The target was an ABM domain-containing protein with the sequence: MDHFVAYLDTSEVRSGKLEELKAAMAELAEFVEQNEPRIISYSVWFSEDGSTMSVLHFHPDLASLEFHMKVAGPRFPPVAPLIKMKTIEVFGRPSEDLVAQLREKAQLLGTGTVIVRDVHAGFARFARGRFSVP

The starting design was a 92-residue helical minibinder: SEAERVERIIRIIRARARFRLQQLDAARNDPEALAVMLENLEEYREETQAQLPGLSPSEARIERASLKLADREMEMIRMQLEIHEEEEEEEQ

Predicted starting complex, target first:
């Protein structure tokens, strides 16, 4: 079954770094929007108390996620002092090479944990409007 | 076969070394990022070494290849951090 790919990383926010992290992630999200024409969605979320950050992507296929790793990769290390990444979850069937890339990201930014989840059932109807955060 | 799977994964790990070094190079002028990345890799190494005795021979081979690459990365990070310390001392 051909399907979209979802990606979710979850990180702890380092003490005292929340506002700096929010600014850095806003810049990264803008970079992604401007430079990754095939990505469906890229969004950054914080827990109510600000202690946890999640970054959620939707891609039409694995090639879009591979492109993200290539073009956004140099922007990952500056985030390292702001977070401790706990997991990367991929909803799809990534190649062994892509899994290796994701483990490298998770090792440099945190714990090195990558979880792959395969499709069982479902559908998606992606929004046609632009999501904006005031 | 299992042996073919292990060899394929190790080949991928080794082929990825260049790209991992590019990630480290992107941070070369950011000693705070380098220090955190070093800490994360040291934790990865310690946890993985502790797990090795409980792994199958196949998985241990894979993890040892990954650890060898991490050791190279940590050495490069330490060298970069030493350069930053020397530059700071010269500026004083």
């Amino acid at each position: 079954m051909d399907h979209f790919v979802a990606y979710l990383d979850t990180s702890e926010v380092r003490s005292g770094k929340l506002e700096e992290l929010k600014a850095a992630m806003a810049e990264l999200a803008e970079f992604v929007e401007q430079n990754e024409p095939r990505i469906i969605s890229y969004s950054v979320w914080f827990s109510e108390d600000g202690s946890t950050m999640s970054v959620l992507h939707f891609h039409p296929d694995l090639a879009s996620l591979e492109f993200h790793m290539k073009v956004a990769g140099p922007r990952f290390p500056p985030v390292a002092p702001l977070i401790k990444m706990k997991t990367i979850e991929v909803f799809g069937r990534p190649s062994e090479d892509l899994v290796a890339q994701l483990r490298e990201k998770a090792q440099l930014l945190g714990t090195g944990t990558v979880i792959v989840r395969d499709v069982h059932a479902g559908f998606a109807r992606f929004a046609r409007g632009r999501f904006s955060v005031p | 076969s299992e042996a073919e799977r292990v060899e394929r994964i190790i080949r991928i790990i080794r082929a990825r070394a260049r790209f991992r070094l590019q990630q480290l190079d992107a941070a070369r002028n950011d000693p705070e990022a380098l220090a955190v990345m070093l800490e994360n890799l040291e934790e990865y190494r310690e946890e993985t070494q502790a797990q090795l005795p409980g792994l199958s021979p196949s998985e241990a081979r894979i993890e040892r290849a990954s650890l060898k690459l991490a050791d190279r990365e940590m050495e490069m990070i330490r060298m970069q951090l030493e350069i930053h310390e020397e530059e700071e001392e010269e500026e004083q």

The binder's first helix lay along a polar, helical stretch of the target, from E96 to Q107. Its second helix covered the target's nonpolar P77, A80, P81 and L108, with salt bridges to K17 and K84 on either side. All structures and effects described here were computed, not measured. Below, edited positions are always the binder's, and the starting design served as the first lead.

The first variant changed Y to V at position 44, where the tyrosine on the second helix rested against target Q107. The predicted grip on the target stayed about as it was, and the edit was not kept. Valine still touched Q107 and also reached target T111, so the aromatic ring seemed dispensable.

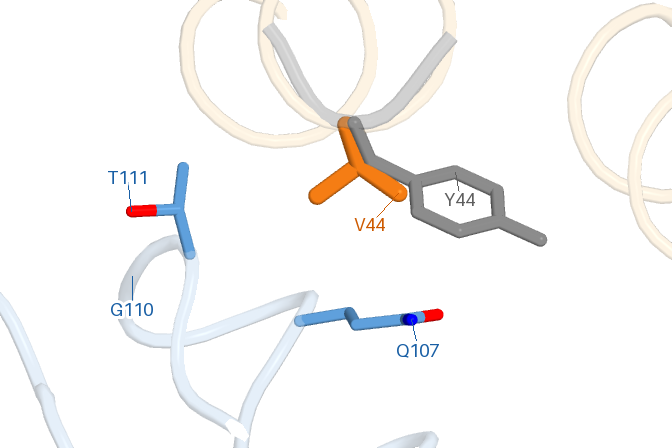
Y to V at position 44 near target Q107, G110 and T111, with the old side chain gray, the new one orange and target residues blue. Only one of the repeated predictions is pictured each time, with dashes for its possible hydrogen bonds; the text goes by what most predictions agree on, which may be fewer bonds.

Next came A to T at position 26, on the first helix, where alanine touched target P74. Predicted affinity came out ahead, and this variant became the current lead. Threonine made no steady contact with the target, so the contacts did not explain the gain.

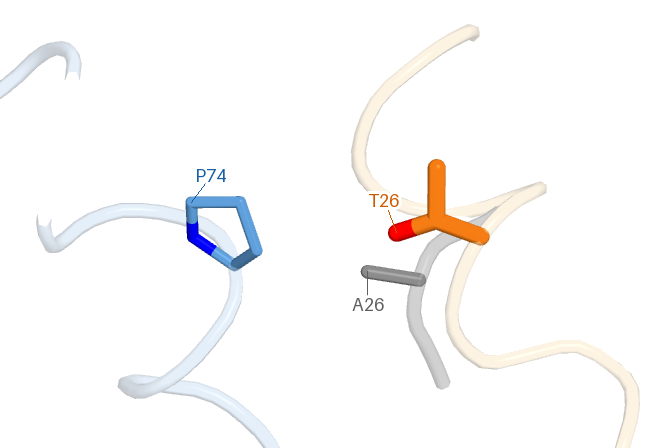
A to T at position 26, beside target P74.

On the third helix, S to R at position 66 replaced a serine that only grazed target Q107. Modelled binding hardly changed, and the lead stood. The arginine lay against target R103, where repulsion between like charges may have offset the added contact.

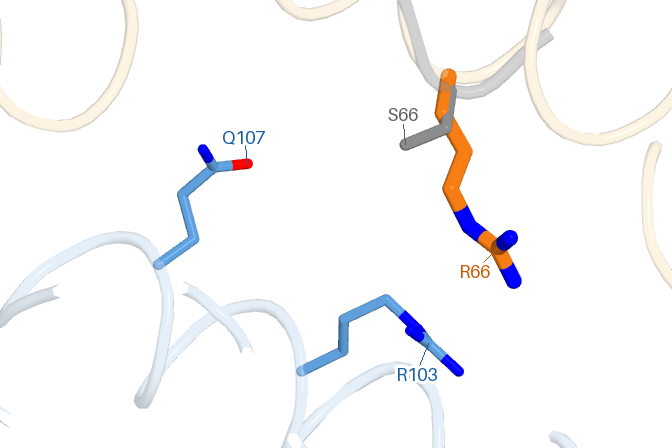
S to R at position 66, with target R103 and Q107.

One variant combined R to L at position 20, L to A at position 24 and E to Q at position 32. The arginine had touched target E104 and hydrogen-bonded to Q107, the leucine had touched L108, and the glutamate had paired with K17 beside P81. The complex was predicted to be far less stable, and the edits were dropped. The new leucine met target E104 and L108, but alanine made no steady contact and glutamine kept only P81. Losing the salt bridge and a nonpolar contact could both have hurt, though no edit was isolated.

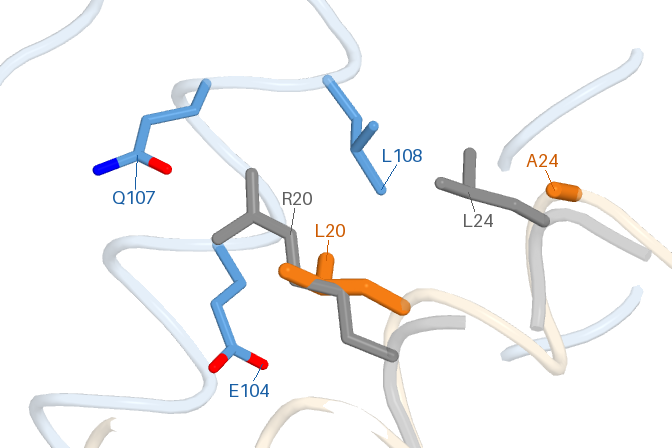
R to L at position 20 and L to A at position 24, with target E104, Q107 and L108.

The edit V to T at position 36 altered a second-helix residue seated on target A80 and P81. The computed grip was essentially unchanged, so valine stayed. Threonine kept both contacts, probably because it has nearly the same branched shape.

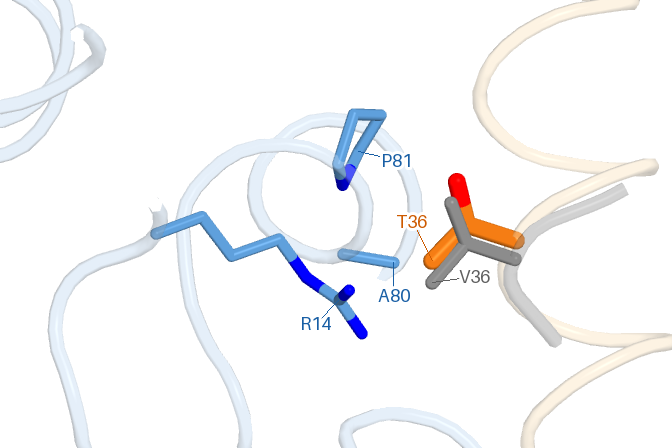
V to T at position 36, with target R14, A80 and P81.

With R to H at position 16, the first helix gave up an arginine that touched target Q101 and formed salt bridges with D97 and E104. Predicted affinity fell behind the current lead's, and the edit was discarded. Histidine had no steady target contact; being shorter and mostly uncharged, it was presumably a poor partner for these acids.

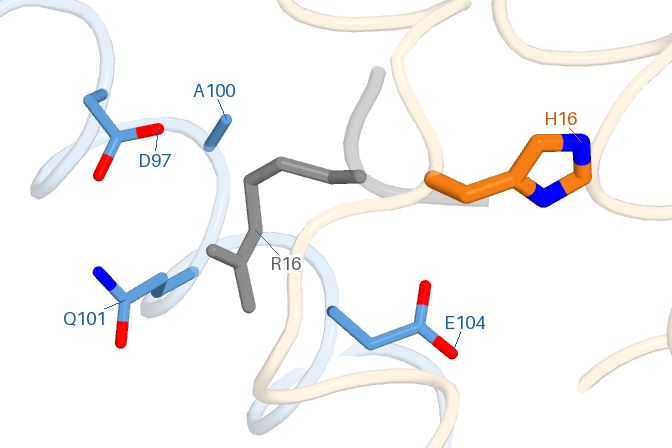
R to H at position 16, with target D97, A100, Q101 and E104.

Another variant joined I to V at position 12, E to Q at position 32 and N to Q at position 40. The isoleucine had rested on target E96 and D97, and the glutamate had paired with K17. The asparagine had touched K84, L108 and G110, hydrogen-bonding to the L108 backbone. Predicted binding dropped sharply, and none of the edits was kept. The binder could not be placed reliably on the target, and the loss could not be assigned to any one edit.

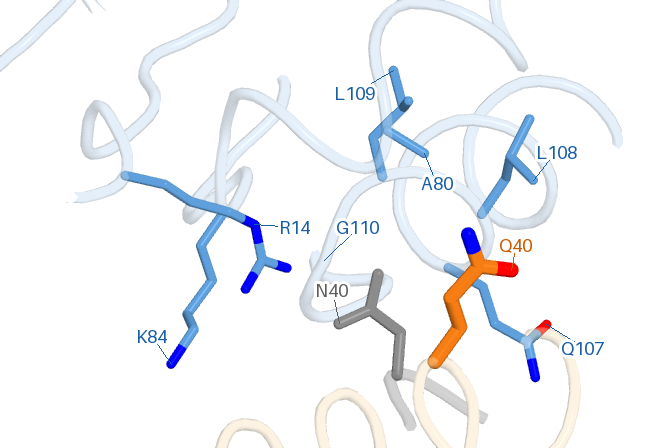
N to Q at position 40, with target R14, A80, K84 and Q107 through G110.

The single edit N to W at position 40 removed that same asparagine and its bond to the target backbone. It greatly destabilized the modelled complex and was rejected. Again no dependable binding arrangement emerged. The position probably required a compact polar side chain, leaving no room for an indole ring.

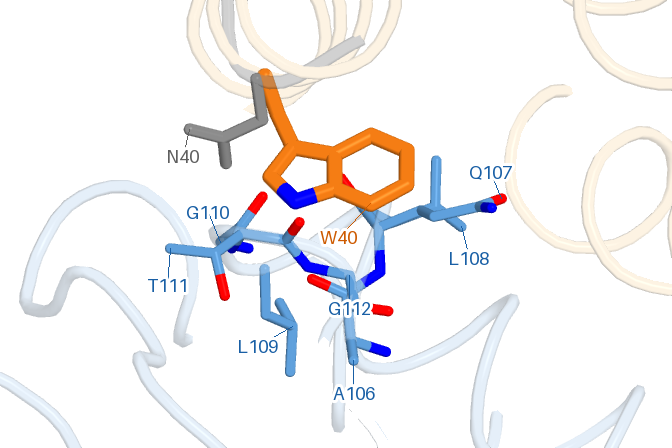
N to W at position 40, laid onto the earlier design's pose, with target A106 through G112.

On the second helix, A to V at position 33 enlarged a residue touching target P81. The predicted grip loosened, and alanine was retained. Valine reached target P77 as well, but binder M37 lost P77, and binder N40 and L41 lost their packing against L108. The extra bulk may have nudged the helix off its seat.

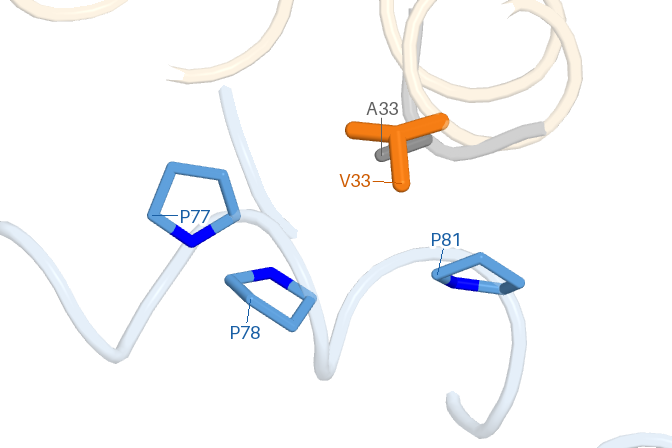
A to V at position 33, with target P77, P78 and P81.

The edit R to V at position 20 replaced the first-helix arginine that touched target E104 and hydrogen-bonded to Q107. Computed affinity came out ahead, making this variant the current lead. Valine kept the E104 contact without the hydrogen bond, while binder A33 gained target P77 and binder E43 gained T111. A compact side chain may have let the helices settle better. The earlier leucine here, accompanied by other edits, offered no clean comparison.

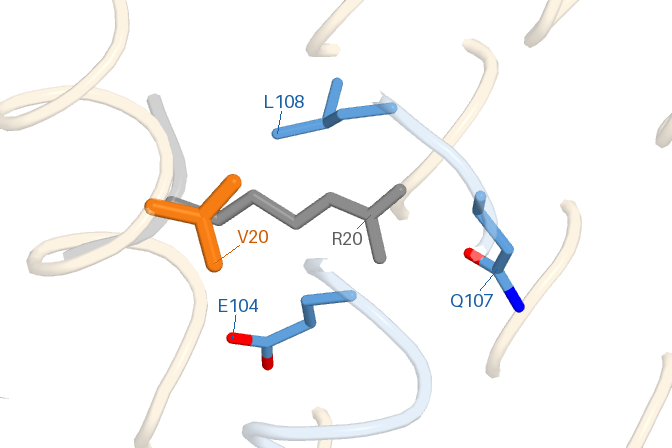
R to V at position 20, with target E104, Q107 and L108.

In this new background, R to H at position 16 was tried again, the arginine now touching target Q101 and pairing with E104. It reduced predicted binding and was not adopted. Histidine touched only target A100. Binder F19 gained contacts with target M69, F76 and Q101, but these apparently did not make up for the salt bridge.

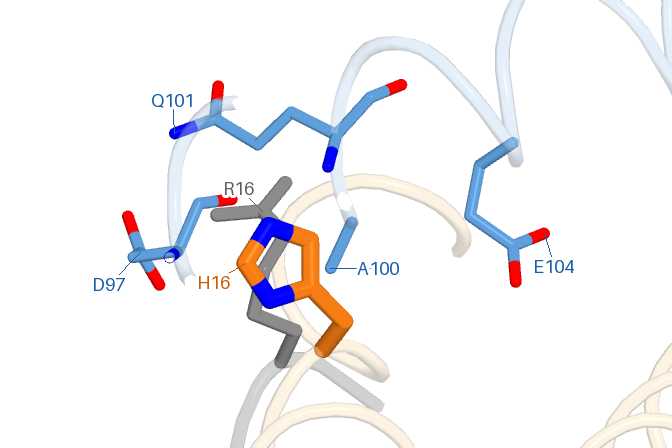
R to H at position 16, with target D97, A100, Q101 and E104.

The edit I to L at position 12 reshaped the first-helix residue lying on target E96 and D97. The modelled complex was strongly destabilized, so isoleucine stayed. Leucine held only E96, and binder R8, R16 and L24 each lost a packing contact. Since the two side chains are isomers, shape probably mattered more than size.

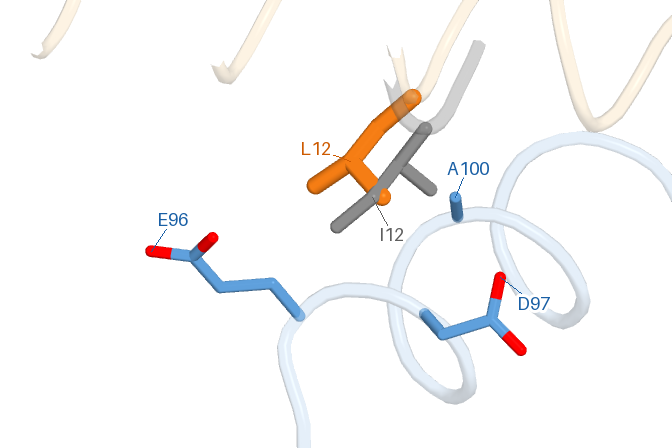
I to L at position 12, with target E96, D97 and A100.

With L to D at position 41, an acid replaced a second-helix leucine that touched target L108. The predicted grip stayed about the same, and the lead was unchanged. Aspartate hydrogen-bonded to target Q107, perhaps compensating for the lost packing, and the leucine appeared inessential.

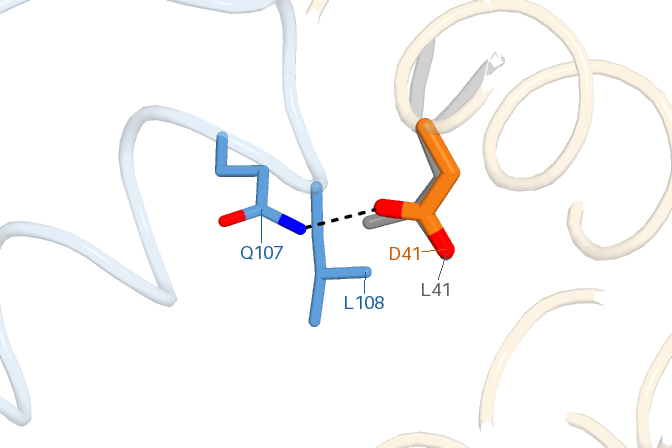
L to D at position 41, with target Q107 and L108.

The next variant combined Q to I at position 23, L to A at position 41 and S to R at position 66. The glutamine had hydrogen-bonded to the backbone of target G73, the leucine had touched L108, and the serine had grazed Q107. Predicted affinity came out ahead, and all three edits entered the current lead. Isoleucine lay across target G73, P74 and P77, alanine just brushed Q107, and arginine met R103. Binder E73 also gained a hydrogen bond to target Q107. Nonpolar packing on the proline rings was a plausible contributor, but the isoleucine was never tested alone.

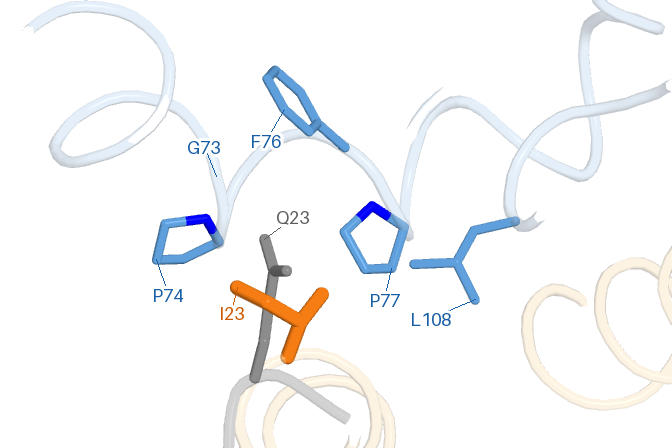
Q to I at position 23, with target G73, P74, F76, P77 and L108.

The edit Y to K at position 44 replaced the tyrosine resting on target Q107. It greatly reduced modelled binding and was dropped. Lysine still touched Q107, but binder R16 lost its salt bridge to target E104. Because valine had been tolerated earlier, the likelier problem was the added charge rather than the missing ring.

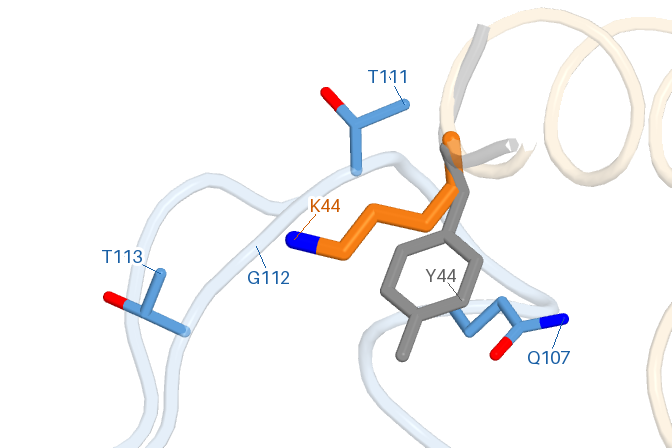
Y to K at position 44, with target Q107, T111, G112 and T113.

A further variant carried L to F at position 24, E to Q at position 32 and V to I at position 36. The old residues had touched target L108, K17 and P81, and A80 and P81, respectively. The complex was predicted to be much less stable, and the set was discarded. Phenylalanine found no steady contact, glutamine lost the K17 salt bridge, and isoleucine kept its contacts and added target R14. Every variant with glutamine at position 32 had fared far worse, which cast suspicion on it without establishing its share.

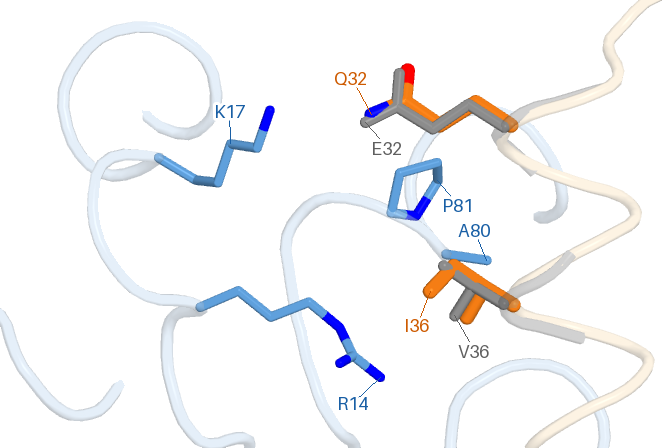
V to I at position 36 and E to Q at position 32, with target R14, K17, A80 and P81.

Near the start of the first helix, R to I at position 8 removed a salt bridge to target E96. The computed grip held about level, and the edit was not kept. Isoleucine had no steady target contact, but binder R5 paired with E96, probably covering the loss.

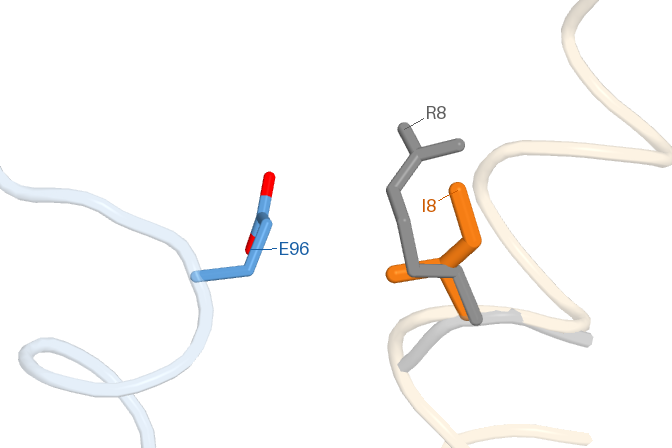
R to I at position 8, with target E96.

The best design overall carried V20, I23, T26, A41 and R66, and was predicted to bind far better than the start, with a confidently modelled interface. Its sequence was: SEAERVERIIRIIRARARFVLQILDTARNDPEALAVMLENAEEYREETQAQLPGLSPSEARIERARLKLADREMEMIRMQLEIHEEEEEEEQ

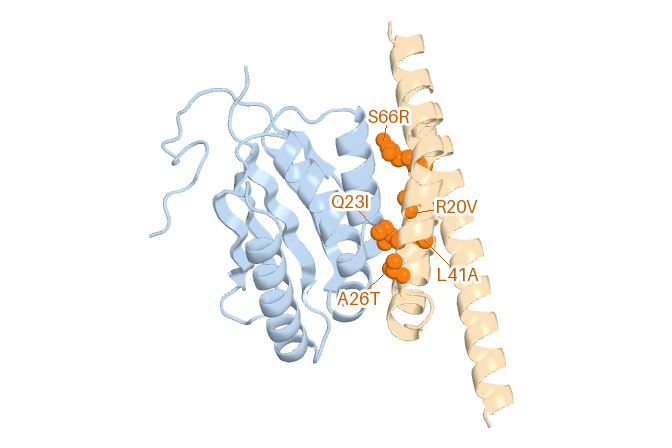
The final complex, with the target pale blue, the binder pale orange and side chains that differ from the start as orange spheres.

On the binder's first helix, the predictions favored isoleucine at position 12 against target E96 and D97, a long positive side chain at 16 for E104, and compact valine at 20. Threonine at 26 helped for unexplained reasons. On the second helix, they favored small alanine at 33 and a small branched residue at 36 over target A80 and P81, with asparagine at 40 bonding to the L108 backbone. Combined edits gave weaker support to isoleucine at 23 on the target's prolines, leucine at 24 against L108, and an acid at 32 facing K17.

Binder positions 8, 41 and 66 tolerated the changes tried, and position 44 accepted either uncharged side chain. The predictions argued against leucine at 12, histidine at 16, added bulk at 33 or 40, and lysine at 44.